Side-chain swaps in a nanobody against HypC/HupF

The target is the bacterial hydrogenase assembly chaperone HypC/HupF: MCLAIPARIVSIEDFLAKVDMMGNERVVGTHLVPDAQVGDYVLVHAGFAIEVVDQRYAEETVELLIEEANAREEL

The starting nanobody, numbered sequentially rather than by an antibody scheme: EVQLVESGGRLVRTGGSLRLSCAASGRTFDSYLYGWFRQAPGKEREVVAAILVTIDKTWHADFVKGRFTISRDNAKNTVYLQMNSLKPEDTAVYYCAAERVDLESDTLEEYWGQGTQVTVSS

Here is the predicted structure of the unmutated complex.
Amino acid sequence: MCLAIPARIVSIEDFLAKVDMMGNERVVGTHLVPDAQVGDYVLVHAGFAIEVVDQRYAEETVELLIEEANAREEL
Amino acid sequence: EVQLVESGGRLVRTGGSLRLSCAASGRTFDSYLYGWFRQAPGKEREVVAAILVTIDKTWHADFVKGRFTISRDNAKNTVYLQMNSLKPEDTAVYYCAAERVDLESDTLEEYWGQGTQVTVSS
Repeated sequence: MCLAIPARIVSIEDFLAKVDMMGNERVVGTHLVPDAQVGDYVLVHAGFAIEVVDQRYAEETVELLIEEANAREEL
Repeated sequence: EVQLVESGGRLVRTGGSLRLSCAASGRTFDSYLYGWFRQAPGKEREVVAAILVTIDKTWHADFVKGRFTISRDNAKNTVYLQMNSLKPEDTAVYYCAAERVDLESDTLEEYWGQGTQVTVSS
């Protein structure tokens, strides 16, 4: 569950993309998803986009990550 | 800071098979994405396949799907490209590359091998 973080592609140049990752701008490699386009949602691992997902999946995944973070703080 | 050495390229017949190897030097083998690229004479270099070693996630270009398979052997610090059902249009110099995003500079670190020639005869 914590192996990949969702992000939305803001721009792409060659094999690098700027993404919006939960409100933060980051740079990721796109070699594993070369058909991805600006506006697509991707899962990110180790600095690379690994899979294109739909927006609903990305939003649900973010909600789960937030819930997991809140649960850890209560422990 | 990683060096890559490709091997295995040779002349083969249409329909034949070949396995390319990319030996990586260094203690950080599993910190990179590895890719196979190819460049035919007069054409631009194109990505053939890629693997992110840490999660064993692979990607293959549509023009090689079902025929080529990227893989790795962590014990040997080596990435492979198994090439089956070869066609004359697969003739090219094949390059291995190791790539990593440098989060400090927001740039792509790239290291390339020297290339290995694959020739497929009819």

All structures and binding effects here, however plausible, are computed rather than measured.

Predicted binding with I55L worsens. In the starting design, I55 in the binder's CDR2 rests against the target's H45 and I50. With leucine, the complex cannot be modelled reliably, so there are no new contacts to compare. The two side chains match in size and hydrophobicity, which suggests that isoleucine's shape matters here. The starting design remains the parent sequence.

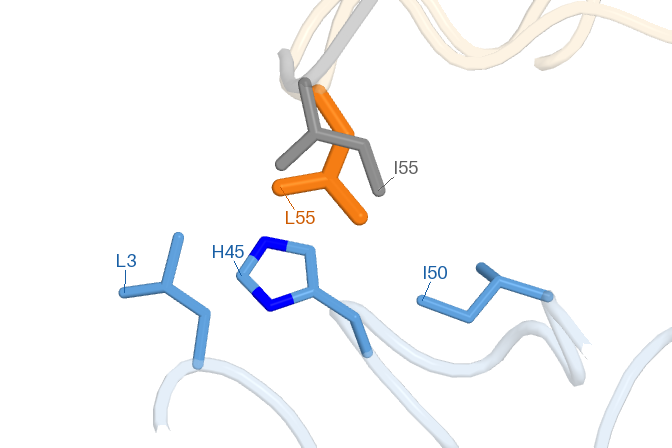
I55L near target L3, H45 and I50, with the old side chain in gray, the new one in orange and target residues in blue. Each close-up shows one of several predicted models, with close polar atoms joined by dashes; the text follows the consensus of the predictions, so the two can differ.

Once T107R is made, the modelled interaction with the target is undermined. Binder T107, in CDR3, has no lasting contact with the target, yet the arginine variant finds no dependable binding position. No lost contact of the threonine explains this, and the swap is dropped.

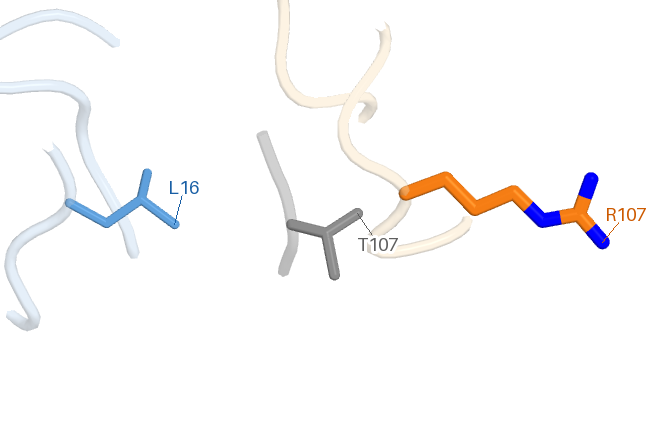
T107R beside target L16, with the variant laid onto the parent's pose.

Next is W59Y. Verdict: a predicted gain. Tyrosine at this CDR2 position lies against target L32 and P34, as tryptophan does, while binder E99 loses its hydrogen bond to target H31. The smaller aromatic ring may fit this nonpolar patch more comfortably, though the contacts show no clear cause. W59Y enters the parent sequence.

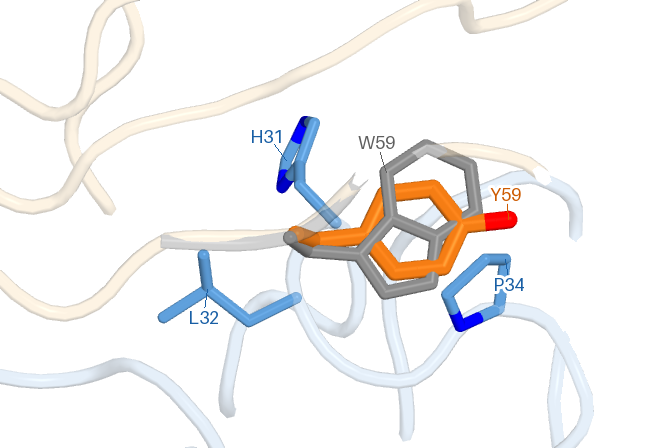
W59Y with target H31, L32 and P34.

Binding with L33G is predicted to worsen sharply. In the parent, L33 of CDR1 nestles against target H31, L32 and F48. Glycine removes the side chain altogether, and the variant cannot be placed on the target with confidence. A likely reason is the gap left over a largely hydrophobic surface. Leucine stays.

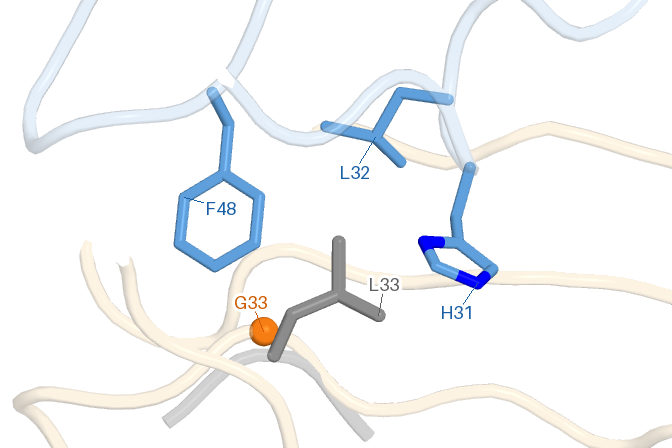
L33G with target H31, L32 and F48.

Once R100Y is made, the computed interaction is badly undermined. Binder R100, in CDR3, only grazes target F48, and tyrosine makes no persistent contact. Elsewhere, binder F37 leaves target F15, and binder V101 trades target V27 for F48. Binder E99 regains its hydrogen bond to target H31, and binder D62 moves away from the like-charged target D35. The damage seems indirect, perhaps through a change in loop shape, and the swap is discarded.

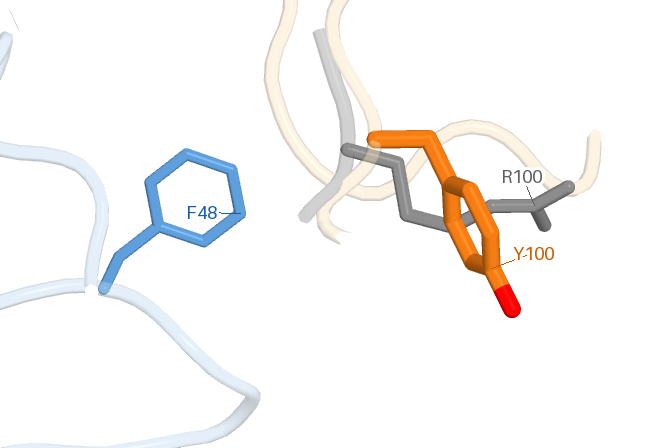
R100Y beside target F48.

For L33E, the verdict is a large predicted loss. Leucine's contacts with target H31, L32 and F48 give way to a complex with no reliable arrangement. Burying a carboxylate against leucine and phenylalanine would strip away its water with little in return, which plausibly accounts for the result. The parent sequence is unchanged.

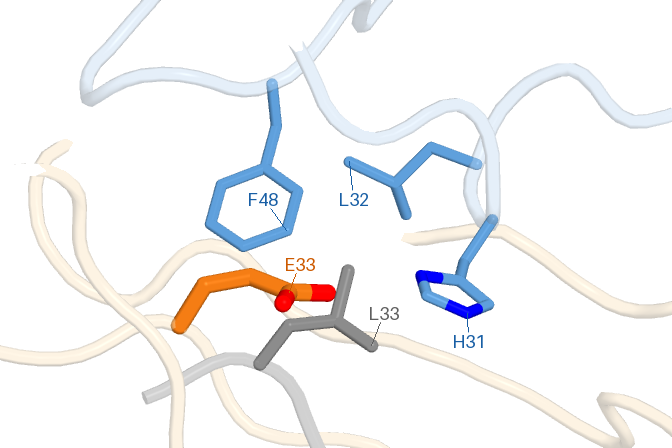
L33E facing target H31, L32 and F48.

Predicted binding with E99F improves. In the parent, this CDR3 glutamate touches target H31 and F48 without a hydrogen bond to either. Phenylalanine meets the same residues, and an uncharged ring probably suits their aromatic side chains better. Binder I55 also reaches target C2, and binder D62 is no longer close to target D35. The parent sequence now carries W59Y/E99F.

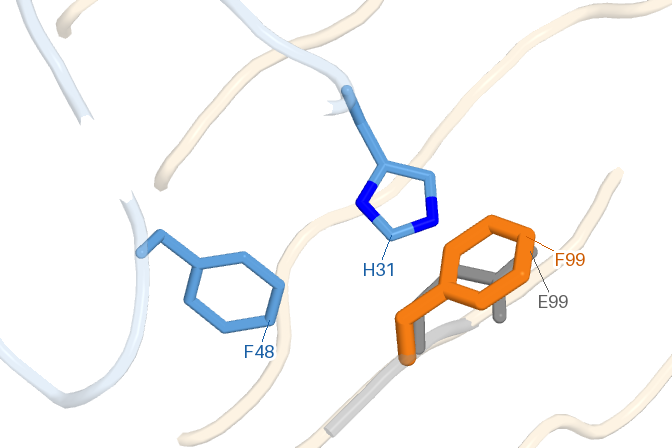
E99F with target H31 and F48.

Once V101Y is made, the interaction is predicted to weaken. Binder V101, in CDR3, touches target V27, V28, G47 and F48, whereas tyrosine keeps only G47. Binder L52, D106 and L108 lose target F48, V27 and H31 respectively. In the framework, V47 gains target P34 and D62 again approaches target D35. Tyrosine may suffer because it gives up valine's nonpolar contacts without finding replacements of its own. Valine is kept.

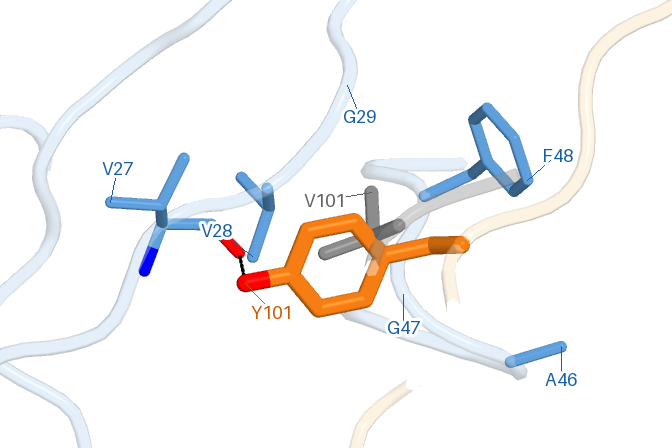
V101Y among target V27, V28, G47 and F48.

L33N follows. Verdict: a large loss in predicted binding. Asparagine is close to leucine in size, but where binder L33 covers target H31, L32 and F48, this variant yields no trustworthy complex. Together with the glycine and glutamate results, this suggests that the position needs a nonpolar side chain, and that even a neutral amide is too polar. The swap is dropped.

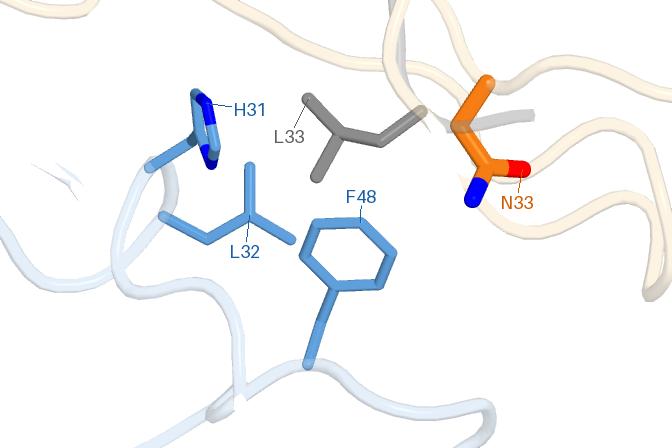
L33N near target H31, L32 and F48.

Binding with L33V holds in the prediction. Valine keeps the contact with target F48 but falls short of H31 and L32. Binder L52 also loses target F48, and binder I55 loses target C2. A smaller hydrophobic side chain against F48 is apparently enough. With no clear gain, the parent sequence keeps L33.

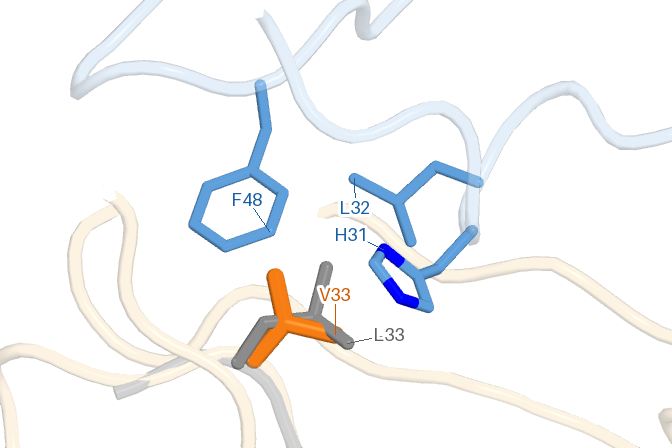
L33V alongside target H31, L32 and F48.

Once I51L is made, the modelled interaction is preserved at about the parent's level. Either side chain at this CDR2 position only brushes target L32, and the neighbouring binder A50 picks up a contact with target H31. A conservative swap with so little exposure to the target seems to matter little, and it is not carried forward.

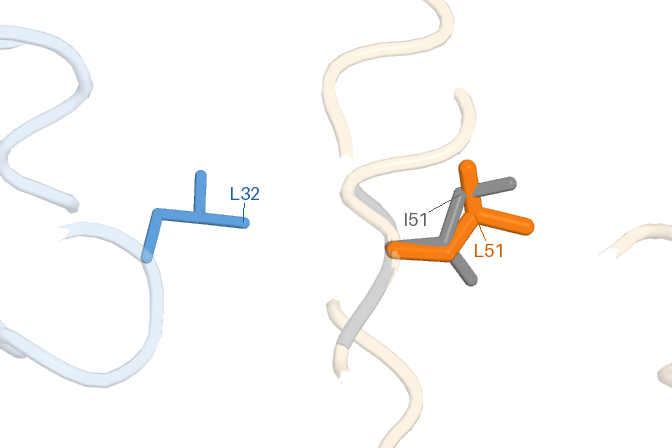
I51L beside target L32.

The verdict on I55E is a predicted loss. Binder I55 lies against target C2, H45 and I50. Glutamate stays against H45 and forms a hydrogen bond to it, but gives up C2 and I50. The new bond apparently does not repay the lost hydrophobic contact. Since leucine also fares worse, both shape and nonpolar character probably count, and isoleucine stays.

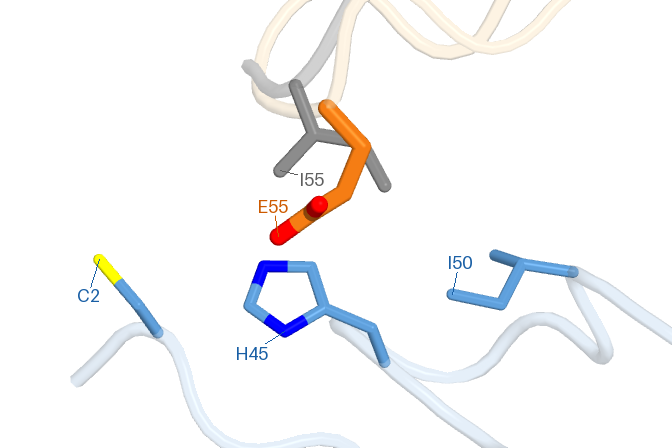
I55E with target C2, H45 and I50.

Computed binding with D106L worsens. At this CDR3 position, aspartate and leucine both lean on target V27, so the contacts do not explain the loss. One possibility is that a negative charge is useful near the target's adjacent R26. The parent sequence retains D106.

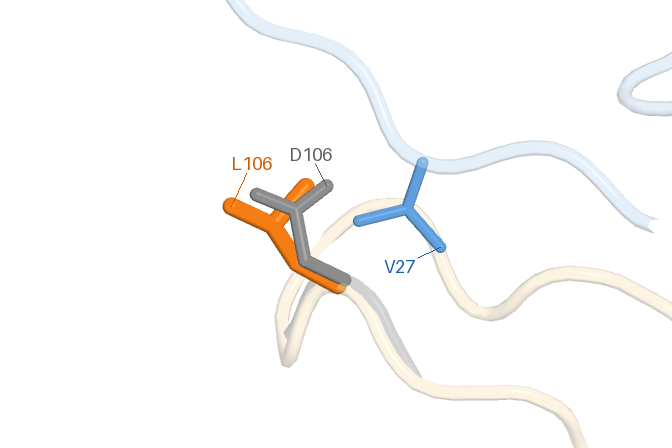
D106L beside target V27.

Once V101W is made, the predicted interaction stays about as strong as the parent's. Tryptophan keeps target V27 and G47, loses V28 and F48, and extends to L16. The shifts elsewhere in the binder match those seen with tyrosine, so they cannot explain why the two variants differ. Holding V27 and adding L16 may be what lets the larger ring break even. The swap is not adopted.

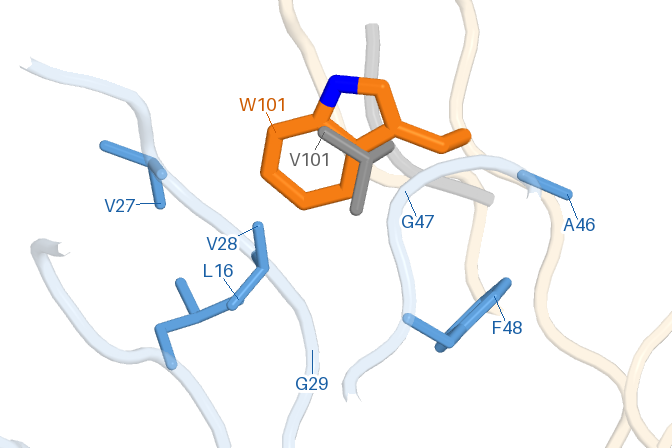
V101W among target L16, V27, V28, G47 and F48.

Next is L103F. Verdict: neutral for predicted binding. Binder L103, in CDR3, makes only glancing contact with target R26, while phenylalanine settles against target G47. Meanwhile binder I55 loses target C2 and binder V101 loses target V27. These changes may roughly cancel, and the parent sequence stands.

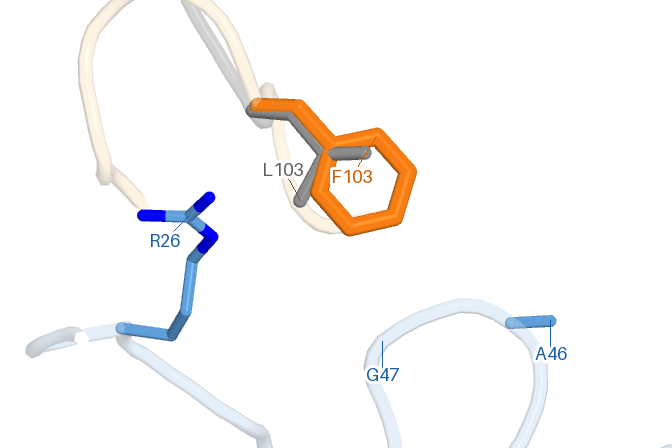
L103F with target R26, A46 and G47.

Binding with L52I is predicted to worsen. Both residues at this CDR2 position contact target L32 and F48, so a change of partners is not the cause. Isoleucine branches closer to the backbone and may fit the same surface less snugly. Leucine is retained.

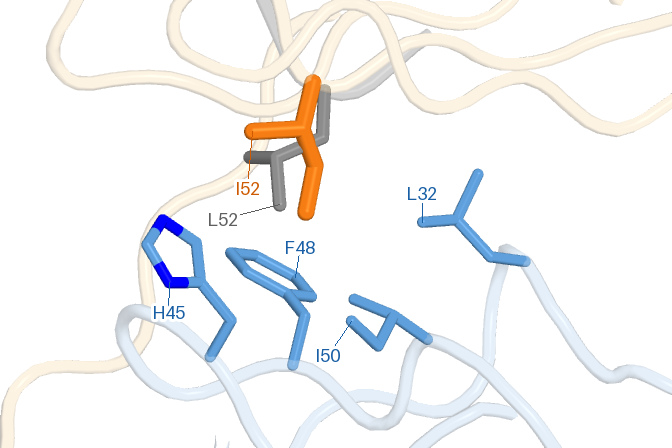
L52I near target L32, H45, F48 and I50.

Once T54E is made, the modelled interaction is strengthened. Binder T54, in CDR2, hydrogen-bonds to target H45 in the starting design but hardly reaches it in the current parent. The longer glutamate restores that bond. In CDR3, L103 gains a backbone hydrogen bond to target R26, and D106 comes against the same arginine. These gains seem to outweigh binder V101 losing target V27 and V28, and binder D62 returning near target D35. T54E joins W59Y/E99F in the parent sequence.

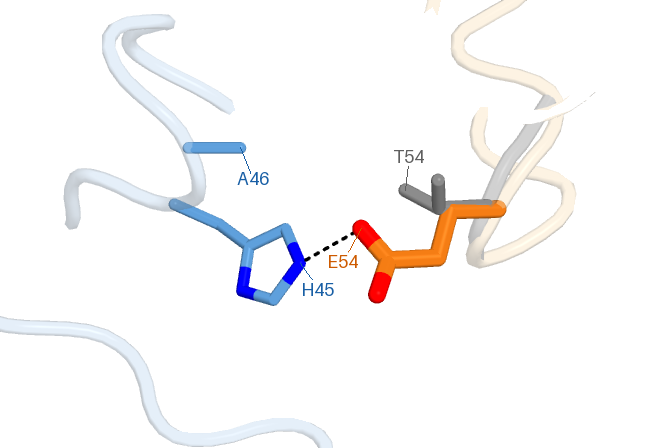
T54E with target H45 and A46.

For V101P, the verdict is a predicted loss. Proline touches target G47 and F48 just as valine does, but further along CDR3 the hold on target R26 slips. Binder L103 loses its backbone hydrogen bond, and binder D106 loses both its close contact and the salt bridge it makes in the parent. Proline's constrained backbone probably redirects the loop. Valine stays.

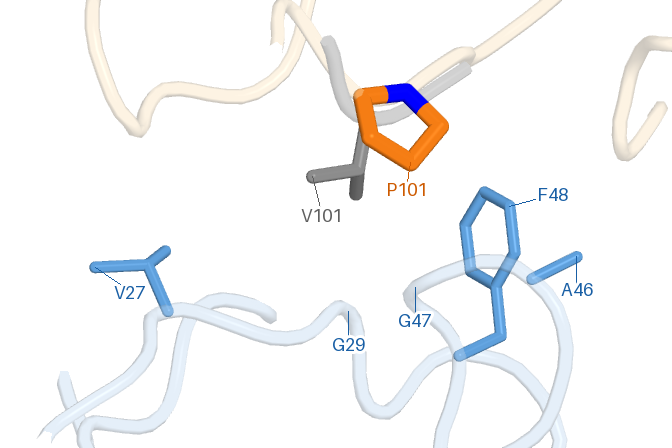
V101P near target V27, G47 and F48.

Predicted binding with L108V holds. Binder L108, in CDR3, spans target L16 and H31, and the shorter valine reaches only L16. Binder L103 gains contacts with target R26 and G47, while binder D106 loses its salt bridge to R26. The loop seems able to redistribute its contacts at little net cost. The parent sequence keeps L108.

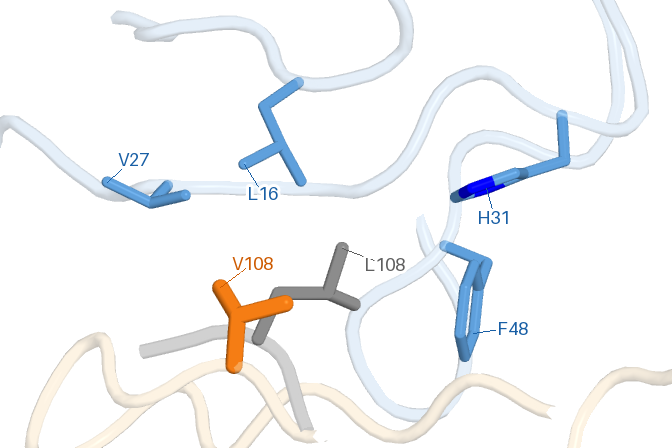
L108V with target L16, V27, H31 and F48.

The best design overall is T54E/W59Y/E99F. It is predicted to bind far better than the starting nanobody, and its interface is modelled with confidence.

Its sequence: EVQLVESGGRLVRTGGSLRLSCAASGRTFDSYLYGWFRQAPGKEREVVAAILVEIDKTYHADFVKGRFTISRDNAKNTVYLQMNSLKPEDTAVYYCAAFRVDLESDTLEEYWGQGTQVTVSS

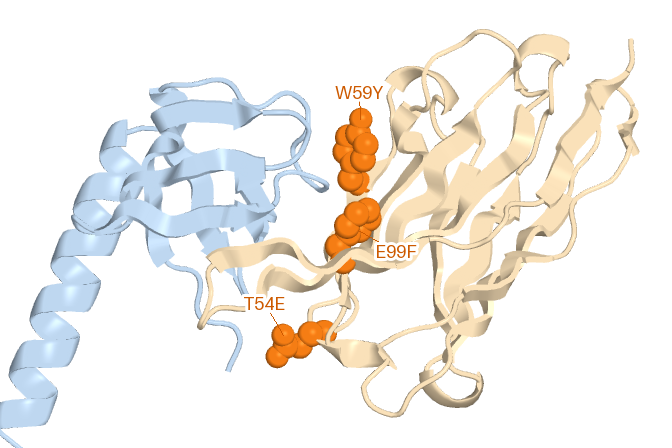
The whole final complex, with the target in pale blue, the binder in pale orange and the T54E/W59Y/E99F side chains as orange spheres.

Against this target, the predictions favor a binder that covers the H31, L32 and F48 surface with nonpolar and aromatic side chains. Binder position 33 is especially sensitive, with leucine or valine serving about equally well. Position 99 does better with phenylalanine than glutamate, and position 59, against target L32 and P34, does better with tyrosine than tryptophan. Shape appears to matter too: leucine is preferred at binder position 52, but isoleucine at 55, where it meets target C2, H45 and I50.

Around that core, the predictions favor polar contacts that leave it intact. Glutamate bonds to target H45 from either binder position 54 or 55, but helps only at 54, where it replaces a threonine that is hardly engaged. In CDR3, aspartate is preferred over leucine at 106, beside target R26 and V27, although its salt bridge can be lost without a clear penalty. Binder position 101 accepts valine or tryptophan, 103 leucine or phenylalanine, and 108 leucine or valine. Binder F37 and V47 against target F15, and binder K57 against target L32 and I50, also belong to the modelled interface, but their preferences are untested.

The predictions weigh most heavily against glycine, glutamate or asparagine at binder position 33 and tyrosine at 100. They also disfavor tyrosine or proline at 101 and arginine at 107. As R100 and T107 show, a CDR3 residue with little or no target contact is not necessarily free to change.